The target is a DUF6876 domain-containing protein from Pseudomonadota.

Target sequence: MDSSQLKHNMAQFTGTENYYRHVLSRMKYTDGVQFFAENAGGGAYWFLDIVGTELIEIQQSQPFISIKLRAQDNKADISATDGNDSPLYKRHIEFTDCPDGVWEFYLIDGIMLLTREY

Starting binder, a 70-residue minibinder: QDFYGPKPSGPGIRFFLDIAERASLALIEEFIEVLGEDLEKYADKLTPEQREYAATAYELSVRERERRLA

Predicted structure:
Amino acid sequence: MDSSQLKHNMAQFTGTENYYRHVLSRMKYTDGVQFFAENAGGGAYWFLDIVGTELIEIQQSQPFISIKLRAQDNKADISATDGNDSPLYKRHIEFTDCPDGVWEFYLIDGIMLLTREY
Amino acid sequence: QDFYGPKPSGPGIRFFLDIAERASLALIEEFIEVLGEDLEKYADKLTPEQREYAATAYELSVRERERRLA
């Protein structure tokens, strides 16, 4: 699924019917996040693994975390802020098949969701 | 109501290696606990690929804990 198709399909998630258990952590995630994880390139569960481990530890001191995955030319940068542009986390990804674009998420009370599902 | 998502992609275990190398010992202990639950308590809810990922991640977590405690 290319970037335009993925963006279009992700815009349809404005709420969630289900919560999914992350296999590696106690994080839960929404229908929209599951769709992204399954359809971004060959799959983006590696990204959920990073959020559910490295970012979930921050949740105790930061009840609201805004996450951006900036993918371009088979590379990506992950950044997270407290919703007021205060930086909490950065990581560079040297190789990914995630489609080009800026992909936005929240992590709230241990639940990863799309910004439109909030 | 809890559901398990689709299978991890092929790159998932490679990124787990990076996560485990950077994780605190406390986080590694949590990996072992959560993955142990998945493999023993929720095995029938996992796909074969999820089970393979969980088993591999569990072994890597145990190995990393041993490396740090040595």
């Amino acid at each position: 699924m290319d970037s335009s198709q993925l963006k279009h399909n992700m815009a349809q998630f404005t709420g969630t019917e289900n919560y999914y258990r992350h296999v590696l952590s106690r994080m839960k995630y929404t229908d929209g996040v599951q769709f992204f994880a399954e359809n971004a390139g060959g799959g983006a569960y590696w990204f959920l693994d990073i959020v559910g481990t490295e970012l979930i530890e921050i949740q105790q001191s930061q009840p609201f975390i805004s996450i951006k995955l900036r993918a371009q030319d088979n590379k990506a940068d992950i950044s997270a802020t407290d919703g007021n542009d205060s930086p909490l986390y950065k990581r560079h990804i040297e190789f990914t098949d995630c489609p080009d674009g800026v992909w936005e998420f929240y992590l709230i009370d241990g639940i990863m969701l799309l910004t439109r599902e909030y | 109501q809890d559901f398990y998502g689709p299978k991890p992609s092929g790159p998932g275990i490679r990124f787990f290696l990076d996560i485990a190398e950077r994780a605190s010992l406390a986080l590694i202990e949590e990996f072992i606990e959560v993955l142990g639950e998945d493999l023993e308590k929720y095995a029938d809810k996992l796909t074969p690929e999820q089970r393979e990922y969980a088993a591999t991640a569990y072994e890597l977590s145990v190995r990393e804990r041993e490396r740090r405690l040595a």

Every structure and every effect on binding described here was computed, not measured.

## Round 1: Asp2Val/Phe31Trp

Asp2, in the binder's opening loop, formed a salt bridge with the target's Lys28, and Phe31, in helix 2, rested against the target's Thr53. The pair was predicted to diminish binding sharply, leaving the starting design as the reference. No reliable complex emerged. Valine cannot form a salt bridge and tryptophan may have been too bulky, so either could have been responsible.

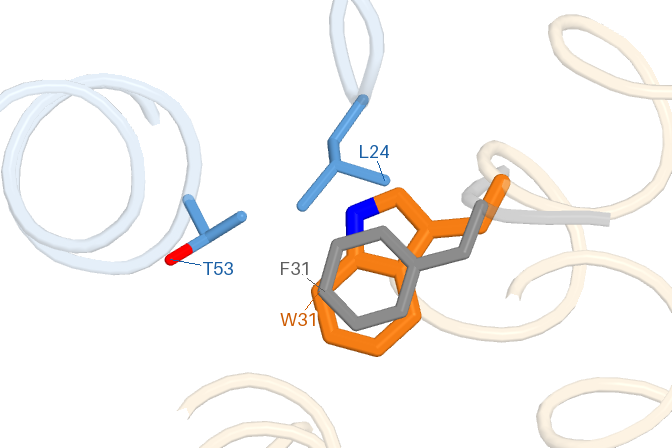
Phe31Trp near the target's Leu24 and Thr53, with the old side chain in gray, the new one in orange and target residues in blue. Throughout, dashed lines are the polar contacts of just the one model drawn; the text goes by what most predictions agree on, which may be fewer bonds.

## Round 2: Pro8Met/Phe31Lys

Loop residue Pro8 only grazed the target's Tyr45, while Phe31 lay against the target's Thr53. Predicted binding was greatly diminished, and the binder's placement became uncertain. Putting a charge where an aromatic ring had made a nonpolar contact seems the likelier cause.

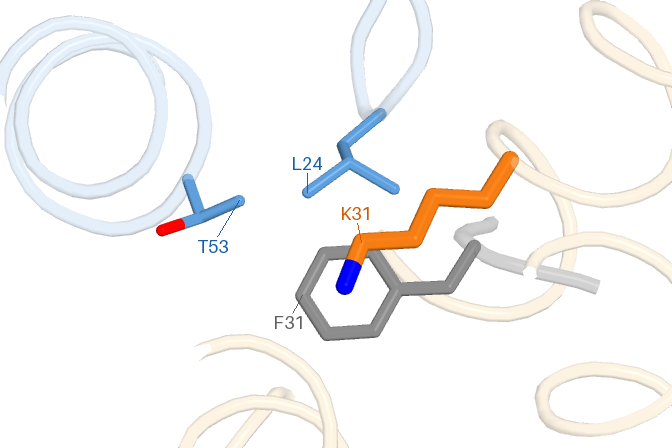
Phe31Lys beside the target's Leu24 and Thr53.

## Round 3: Ile19Lys/Glu37Val

Ile19 in helix 1 leaned on the target's Asp49 and Thr53, and Glu37 in helix 2 paired with the target's Arg21 and Arg26. These substitutions were predicted to diminish binding severely, and gave no dependable structure. The lost salt bridges and the lost branched hydrophobic side chain are both plausible explanations.

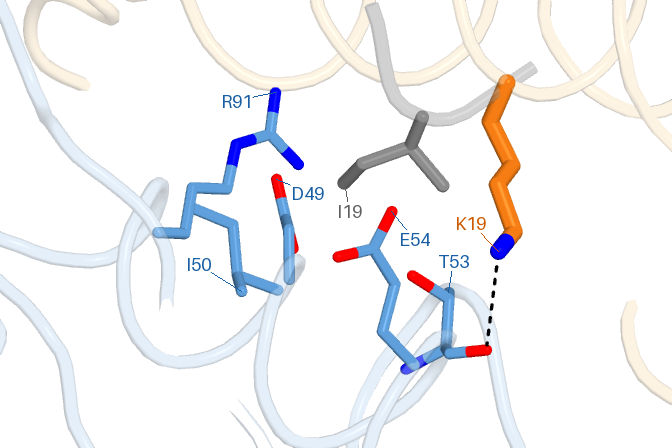
Ile19Lys among the target's Asp49, Ile50 and Thr53.

## Round 4: Asp2Glu/Ala57Leu

Asp2 held the salt bridge to the target's Lys28, whereas Ala57 in helix 3 had no lasting contact with the target. The combination was predicted to boost binding and became the reference.

Glu2 kept the bridge and also lay along Lys28, and Leu57 reached the target's Leu24. Extra reach may have helped at either site. The binder's Gln1 and Val34 gained backbone hydrogen bonds, although Gly5 lost one and Glu30 lost its bridge to the target's Arg26.

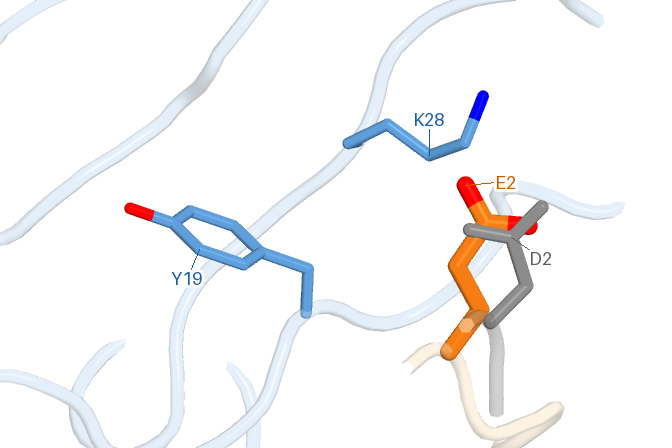
Asp2Glu next to the target's Tyr19 and Lys28.

## Round 5: Leu27His/Val34Leu

In helix 2, Leu27 brushed the target's Glu57. Val34 sat against the target's Leu24, Ser25 and Arg26, with a backbone hydrogen bond to its Arg21. The prediction was for diminished binding.

His27 gained a hydrogen bond to Glu57, but Leu34 lost the one to Arg21, and the binder's Leu35 left the target's Val23. The larger residue at position 34 may have nudged the helix away from this target loop.

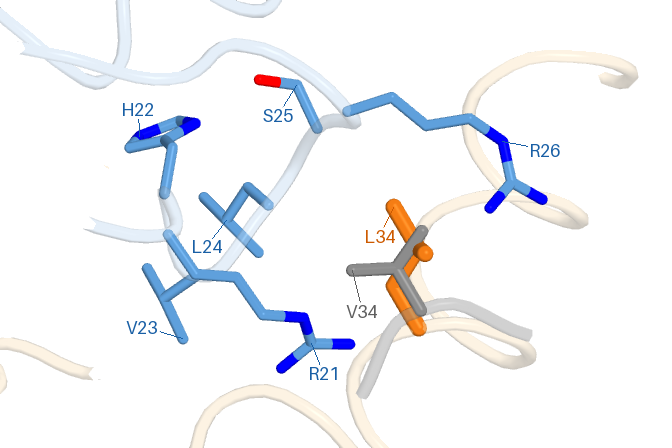
Val34Leu against the target's loop from Arg21 to Arg26.

## Round 6: Glu2Asp/Leu57Val

Glu2 paired with the target's Lys28, and Leu57 touched the target's Leu24. Shortening both was predicted to diminish binding greatly, with no trustworthy placement of the binder. Aspartate had been workable in the starting design, which casts suspicion on valine, a β-branched residue less suited to helices than alanine or leucine.

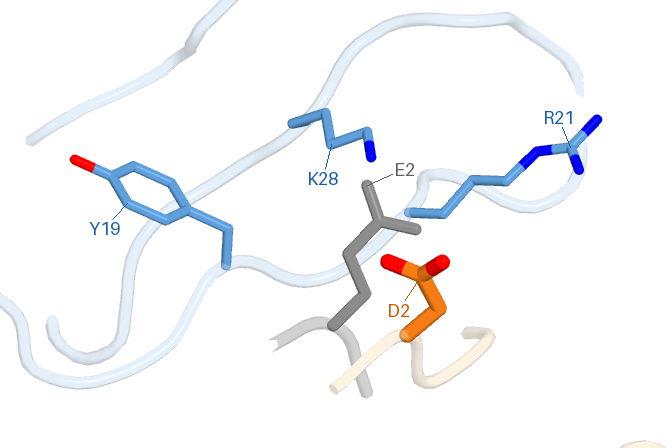
Glu2Asp near the target's Tyr19, Arg21 and Lys28.

## Round 7: Tyr4Phe/Tyr42His

Tyr4 in the loop and Tyr42 in helix 2 both lay against the target's Arg21. Replacing them brought a prediction of strongly diminished binding.

Phe4 kept its contact, but His42 hardly reached the arginine, and the binder's Val34 lost its hydrogen bond to it. New contacts from the binder's Tyr53 did not compensate. Tyrosine's broad, electron-rich ring may suit Arg21 better than the smaller histidine.

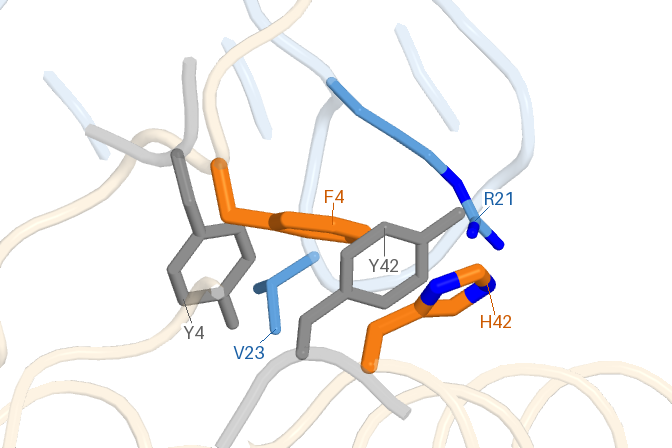
Tyr4Phe and Tyr42His around the target's Arg21 and Val23.

## Round 8: Phe15Tyr/Asp38Glu

Phe15 in helix 1 nestled against the target's Trp46, Ile50 and Ile93, and Asp38 in helix 2 formed a salt bridge with the target's Arg21. The two were predicted to diminish binding heavily, and the complex could not be modelled with confidence. Both substitutions lengthen a side chain, so crowding is a possible cause.

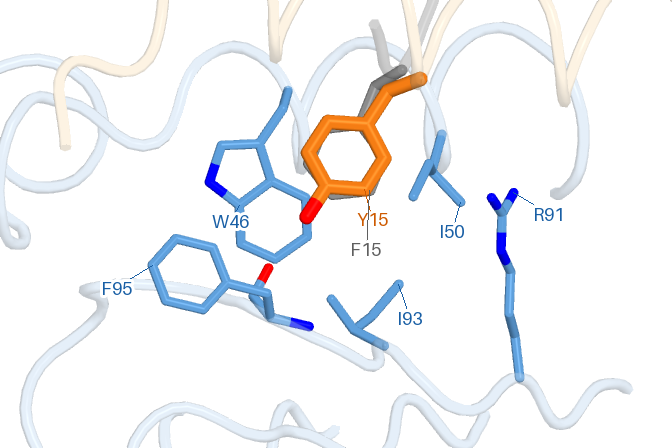
Phe15Tyr near the target's Trp46, Ile50 and Ile93.

## Round 9: Gln1Leu/Phe15Leu

Gln1 made a backbone hydrogen bond with the target's Tyr19, and Phe15 contacted the target's Trp46, Ile50 and Ile93. This variant was predicted to diminish binding.

Leu1 touched the target's Tyr19 and Lys28 but lacked the hydrogen bond, and Leu15 no longer reached Ile93. The binder's Val34 and Glu37 also lost polar links to the target's Arg21. A looser hold on the target's loop may have mattered more than the smaller residue at position 15.

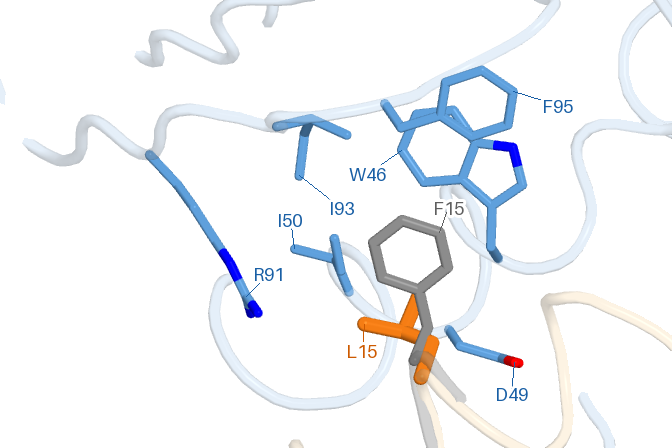
Phe15Leu beside the target's Trp46, Ile50 and Ile93.

## Round 10: Gln1Met/Glu2Ile

Gln1 was hydrogen-bonded through its backbone to the target's Tyr19, and Glu2 paired with the target's Lys28. Binding was predicted to be much diminished, and no convincing complex formed. As in round 1, position 2 had turned hydrophobic, suggesting that its negative charge mattered, though neither round changed it alone.

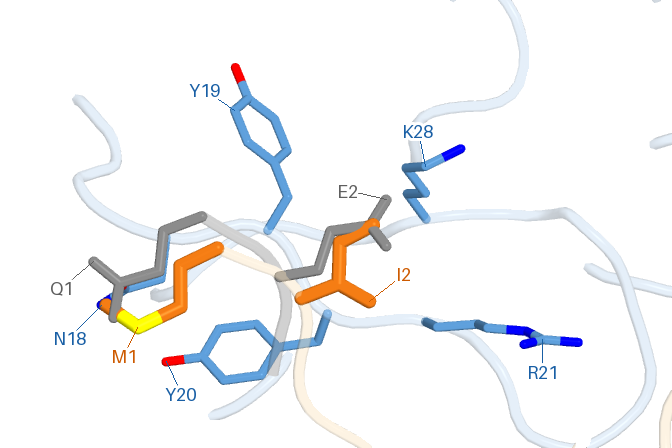
Gln1Met and Glu2Ile near the target's Tyr19, Arg21 and Lys28.

## Round 11: Phe15Tyr/Glu30Ala

Phe15 sat against the target's Trp46, Ile50 and Ile93, while Glu30 in helix 2 only skimmed the target's Arg26. The pair was predicted to diminish binding steeply, again without a reliable structure. Since Glu30 made so little contact and round 8 also carried Tyr15, the likelier problem was a hydroxyl extending an already large ring.

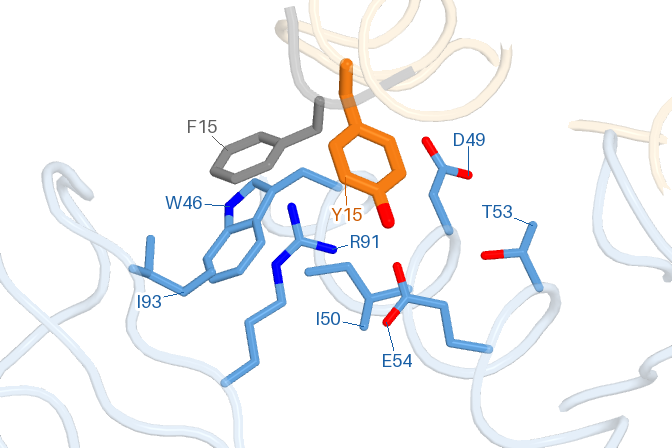
Phe15Tyr with the target's Trp46, Ile50, Arg91 and Ile93.

## Round 12: Tyr4Val/Arg22Trp

Tyr4 rested on the target's Arg21. Arg22 in helix 1 formed a salt bridge with the target's Glu54, but also sat near the like charge of its Arg91. The substitutions were predicted to diminish binding drastically, leaving the binder's position unresolved. Any relief of repulsion was perhaps outweighed by losing the bridge, the aromatic contact or both.

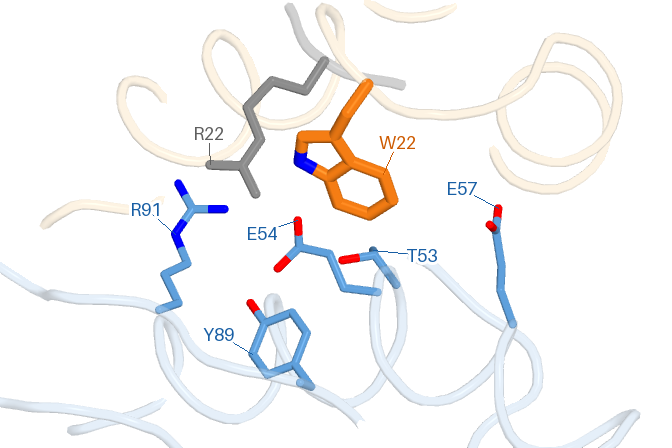
Arg22Trp near the target's Glu54, Tyr89 and Arg91.

## Round 13: Tyr4Phe/Leu57Asp

Tyr4 contacted the target's Arg21, and Leu57 the target's Leu24. Here the computation pointed to diminished binding.

Phe4 stayed on Arg21, but Asp57 made no stable contact, and the binder's Val34 also slipped off Leu24. Although the opening loop gained contacts, a carboxylate is a poor partner for leucine and probably weakened the hydrophobic cluster there.

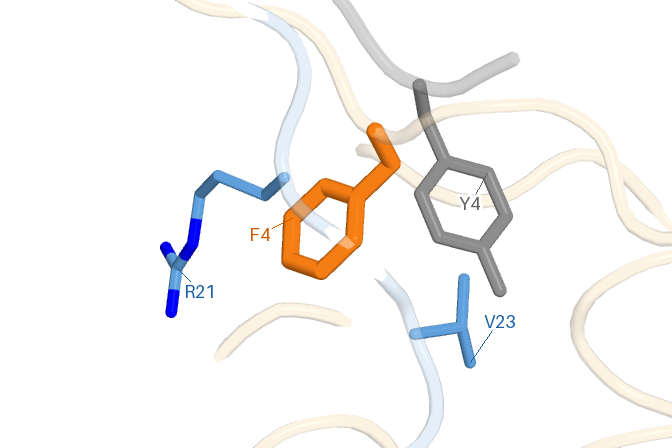
Tyr4Phe beside the target's Arg21 and Val23.

## Round 14: Lys7Arg/Phe15Leu

Loop residue Lys7 formed a salt bridge with the target's Glu38, and Phe15 touched the target's Trp46, Ile50 and Ile93. Together the substitutions were predicted to boost binding, and both entered the reference.

Arg7 only brushed the target's Tyr45 and Leu15 kept just Trp46, so the contacts do not explain the gain. Leu15 had also appeared in round 9, which suggests that the accompanying substitution made the difference between these outcomes.

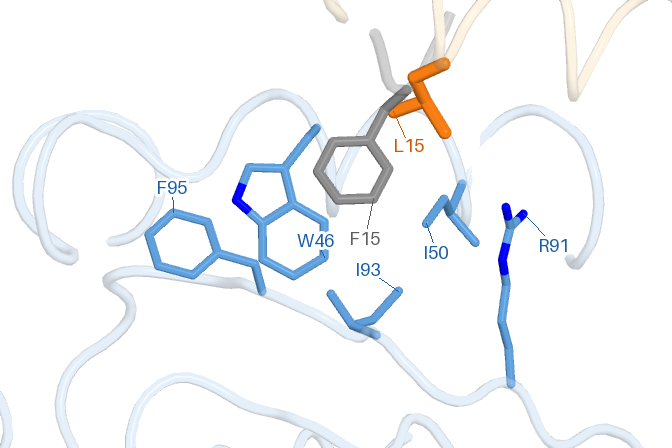
Phe15Leu near the target's Trp46, Ile50 and Phe95.

## Round 15: Pro8Met/Pro11Ser

Pro8 lay against the target's Tyr45, and Pro11 in helix 1 had no persistent target contact. Predicted binding was essentially unchanged, and the reference was retained.

Neither new residue engaged the target, and the binder's Phe3 lost a backbone hydrogen bond to the target's Tyr19. Both prolines seemed dispensable, which points further toward Phe31Lys as the trouble in round 2.

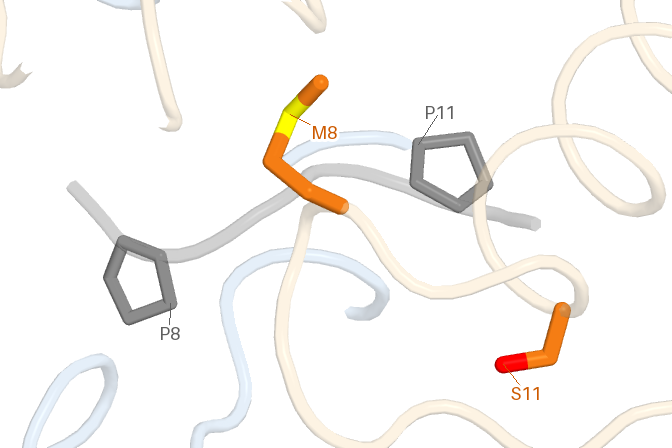
Pro8Met and Pro11Ser, with the old binder laid onto the new pose and no target residue close enough to draw.

## Round 16: Pro6Phe/Leu15Gln

Loop residue Pro6 made only glancing contact with the target's Gln34, and Leu15 rested on the target's Trp46. This pair was predicted to boost binding greatly and became the reference.

Phe6 settled against the target's Val23 and Tyr45, while Gln15 stayed on Trp46. The backbone of the binder's Gly5 gained hydrogen bonds to the target's Gln34 and Tyr45. Glu2 gained a bridge to the target's Arg21, as the binder's Val34 and Asp38 lost their links to it. The new ring plausibly anchored the loop, though its effect was not separated from that of Gln15.

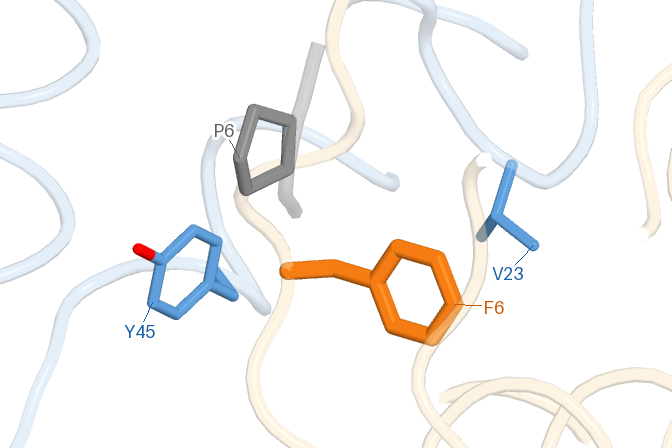
Pro6Phe against the target's Val23 and Tyr45, with the old binder laid onto the new pose.

## Round 17: Tyr4Phe/Tyr42Asn

Both tyrosines lay against the target's Arg21, and Tyr4 now hydrogen-bonded to it as well. Exchanging them was predicted to diminish binding.

Phe4 kept the contact without the hydrogen bond, and Asn42 scarcely met the arginine. The binder's Asp38 regained its bridge, while Arg7 lost a hydrogen bond to the backbone of the target's Glu38. As in round 7, Arg21 seemed to prefer tyrosines around it.

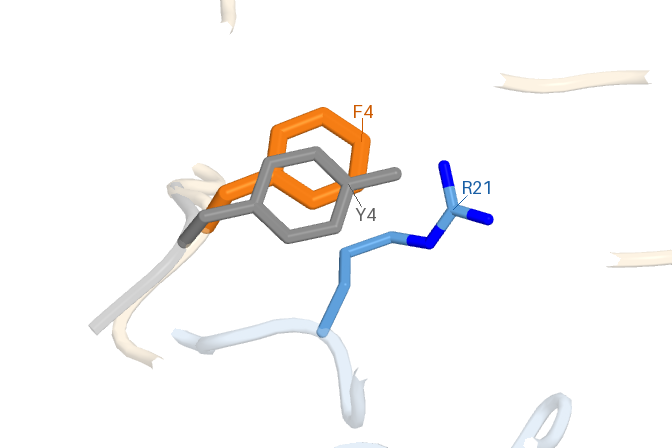
Tyr4Phe next to the target's Arg21.

## Round 18: Phe16Leu/Glu33Asp

Phe16 in helix 1 touched the target's Leu24, and Glu33 in helix 2 formed a salt bridge with the target's Arg26. The outcome was a prediction of greatly diminished binding.

Leu16 still met Leu24, but Asp33 lost the bridge, presumably for lack of reach. The binder's Glu2 also lost its bridges to the target's Arg21 and Lys28, and Asp18 came near the like charge of the target's Glu54, suggesting a wider shift.

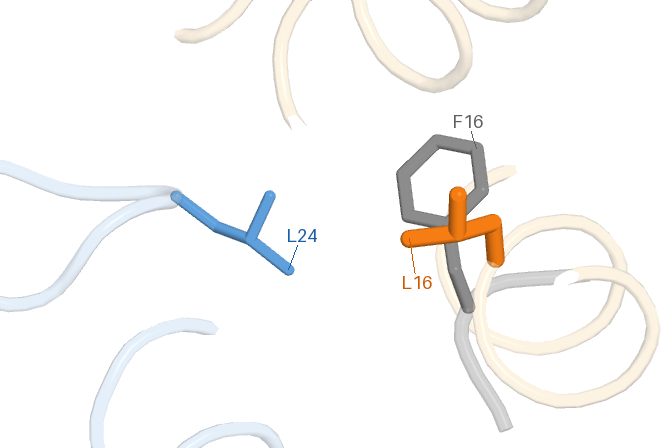
Phe16Leu beside the target's Leu24.

## The best design

The best design came from round 16 and carried Asp2Glu/Pro6Phe/Lys7Arg/Phe15Gln/Ala57Leu. It was predicted to bind far better than the starting design, with a confidently modelled interface in which Arg7 now paired with the target's Glu38.

Final sequence: QEFYGFRPSGPGIRQFLDIAERASLALIEEFIEVLGEDLEKYADKLTPEQREYAATLYELSVRERERRLA

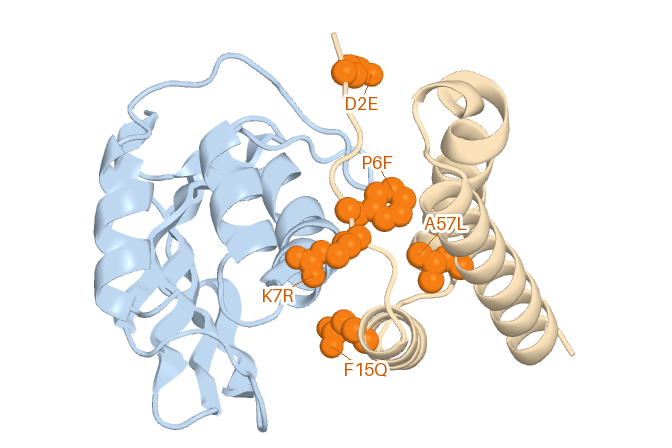
The whole final complex, with the target in pale blue, the binder in pale orange and the side chains that differ from the start as orange spheres.

## What this target wants

Because substitutions came in pairs, preferences at single positions remain inferences. The predictions favor hydrophobic cover for the target's Val23 and Leu24, supplied by the binder's Phe6, Phe16, Phe31, Val34, Leu35 and Leu57. Phe6 also lay against the target's Tyr45, and Ile19 and Phe31 against its Thr53.

Around that patch, they favor glutamates at binder positions 2, 33 and 37 for the target's Arg21, Lys28 and Arg26, with tyrosines at 4 and 42 beside Arg21. The binder's Arg7, Asp18 and Arg22 complemented the target's Glu38, Arg91 and Glu54, respectively. Position 15, against the target's Trp46, accommodated leucine or glutamine and needed no ring.

The predictions argue against tyrosine at binder position 15, hydrophobic residues at 1 and 2, charges at 19, 31 or 57, tryptophan at 22 or 31, valine at 57, and a shorter acid at 33.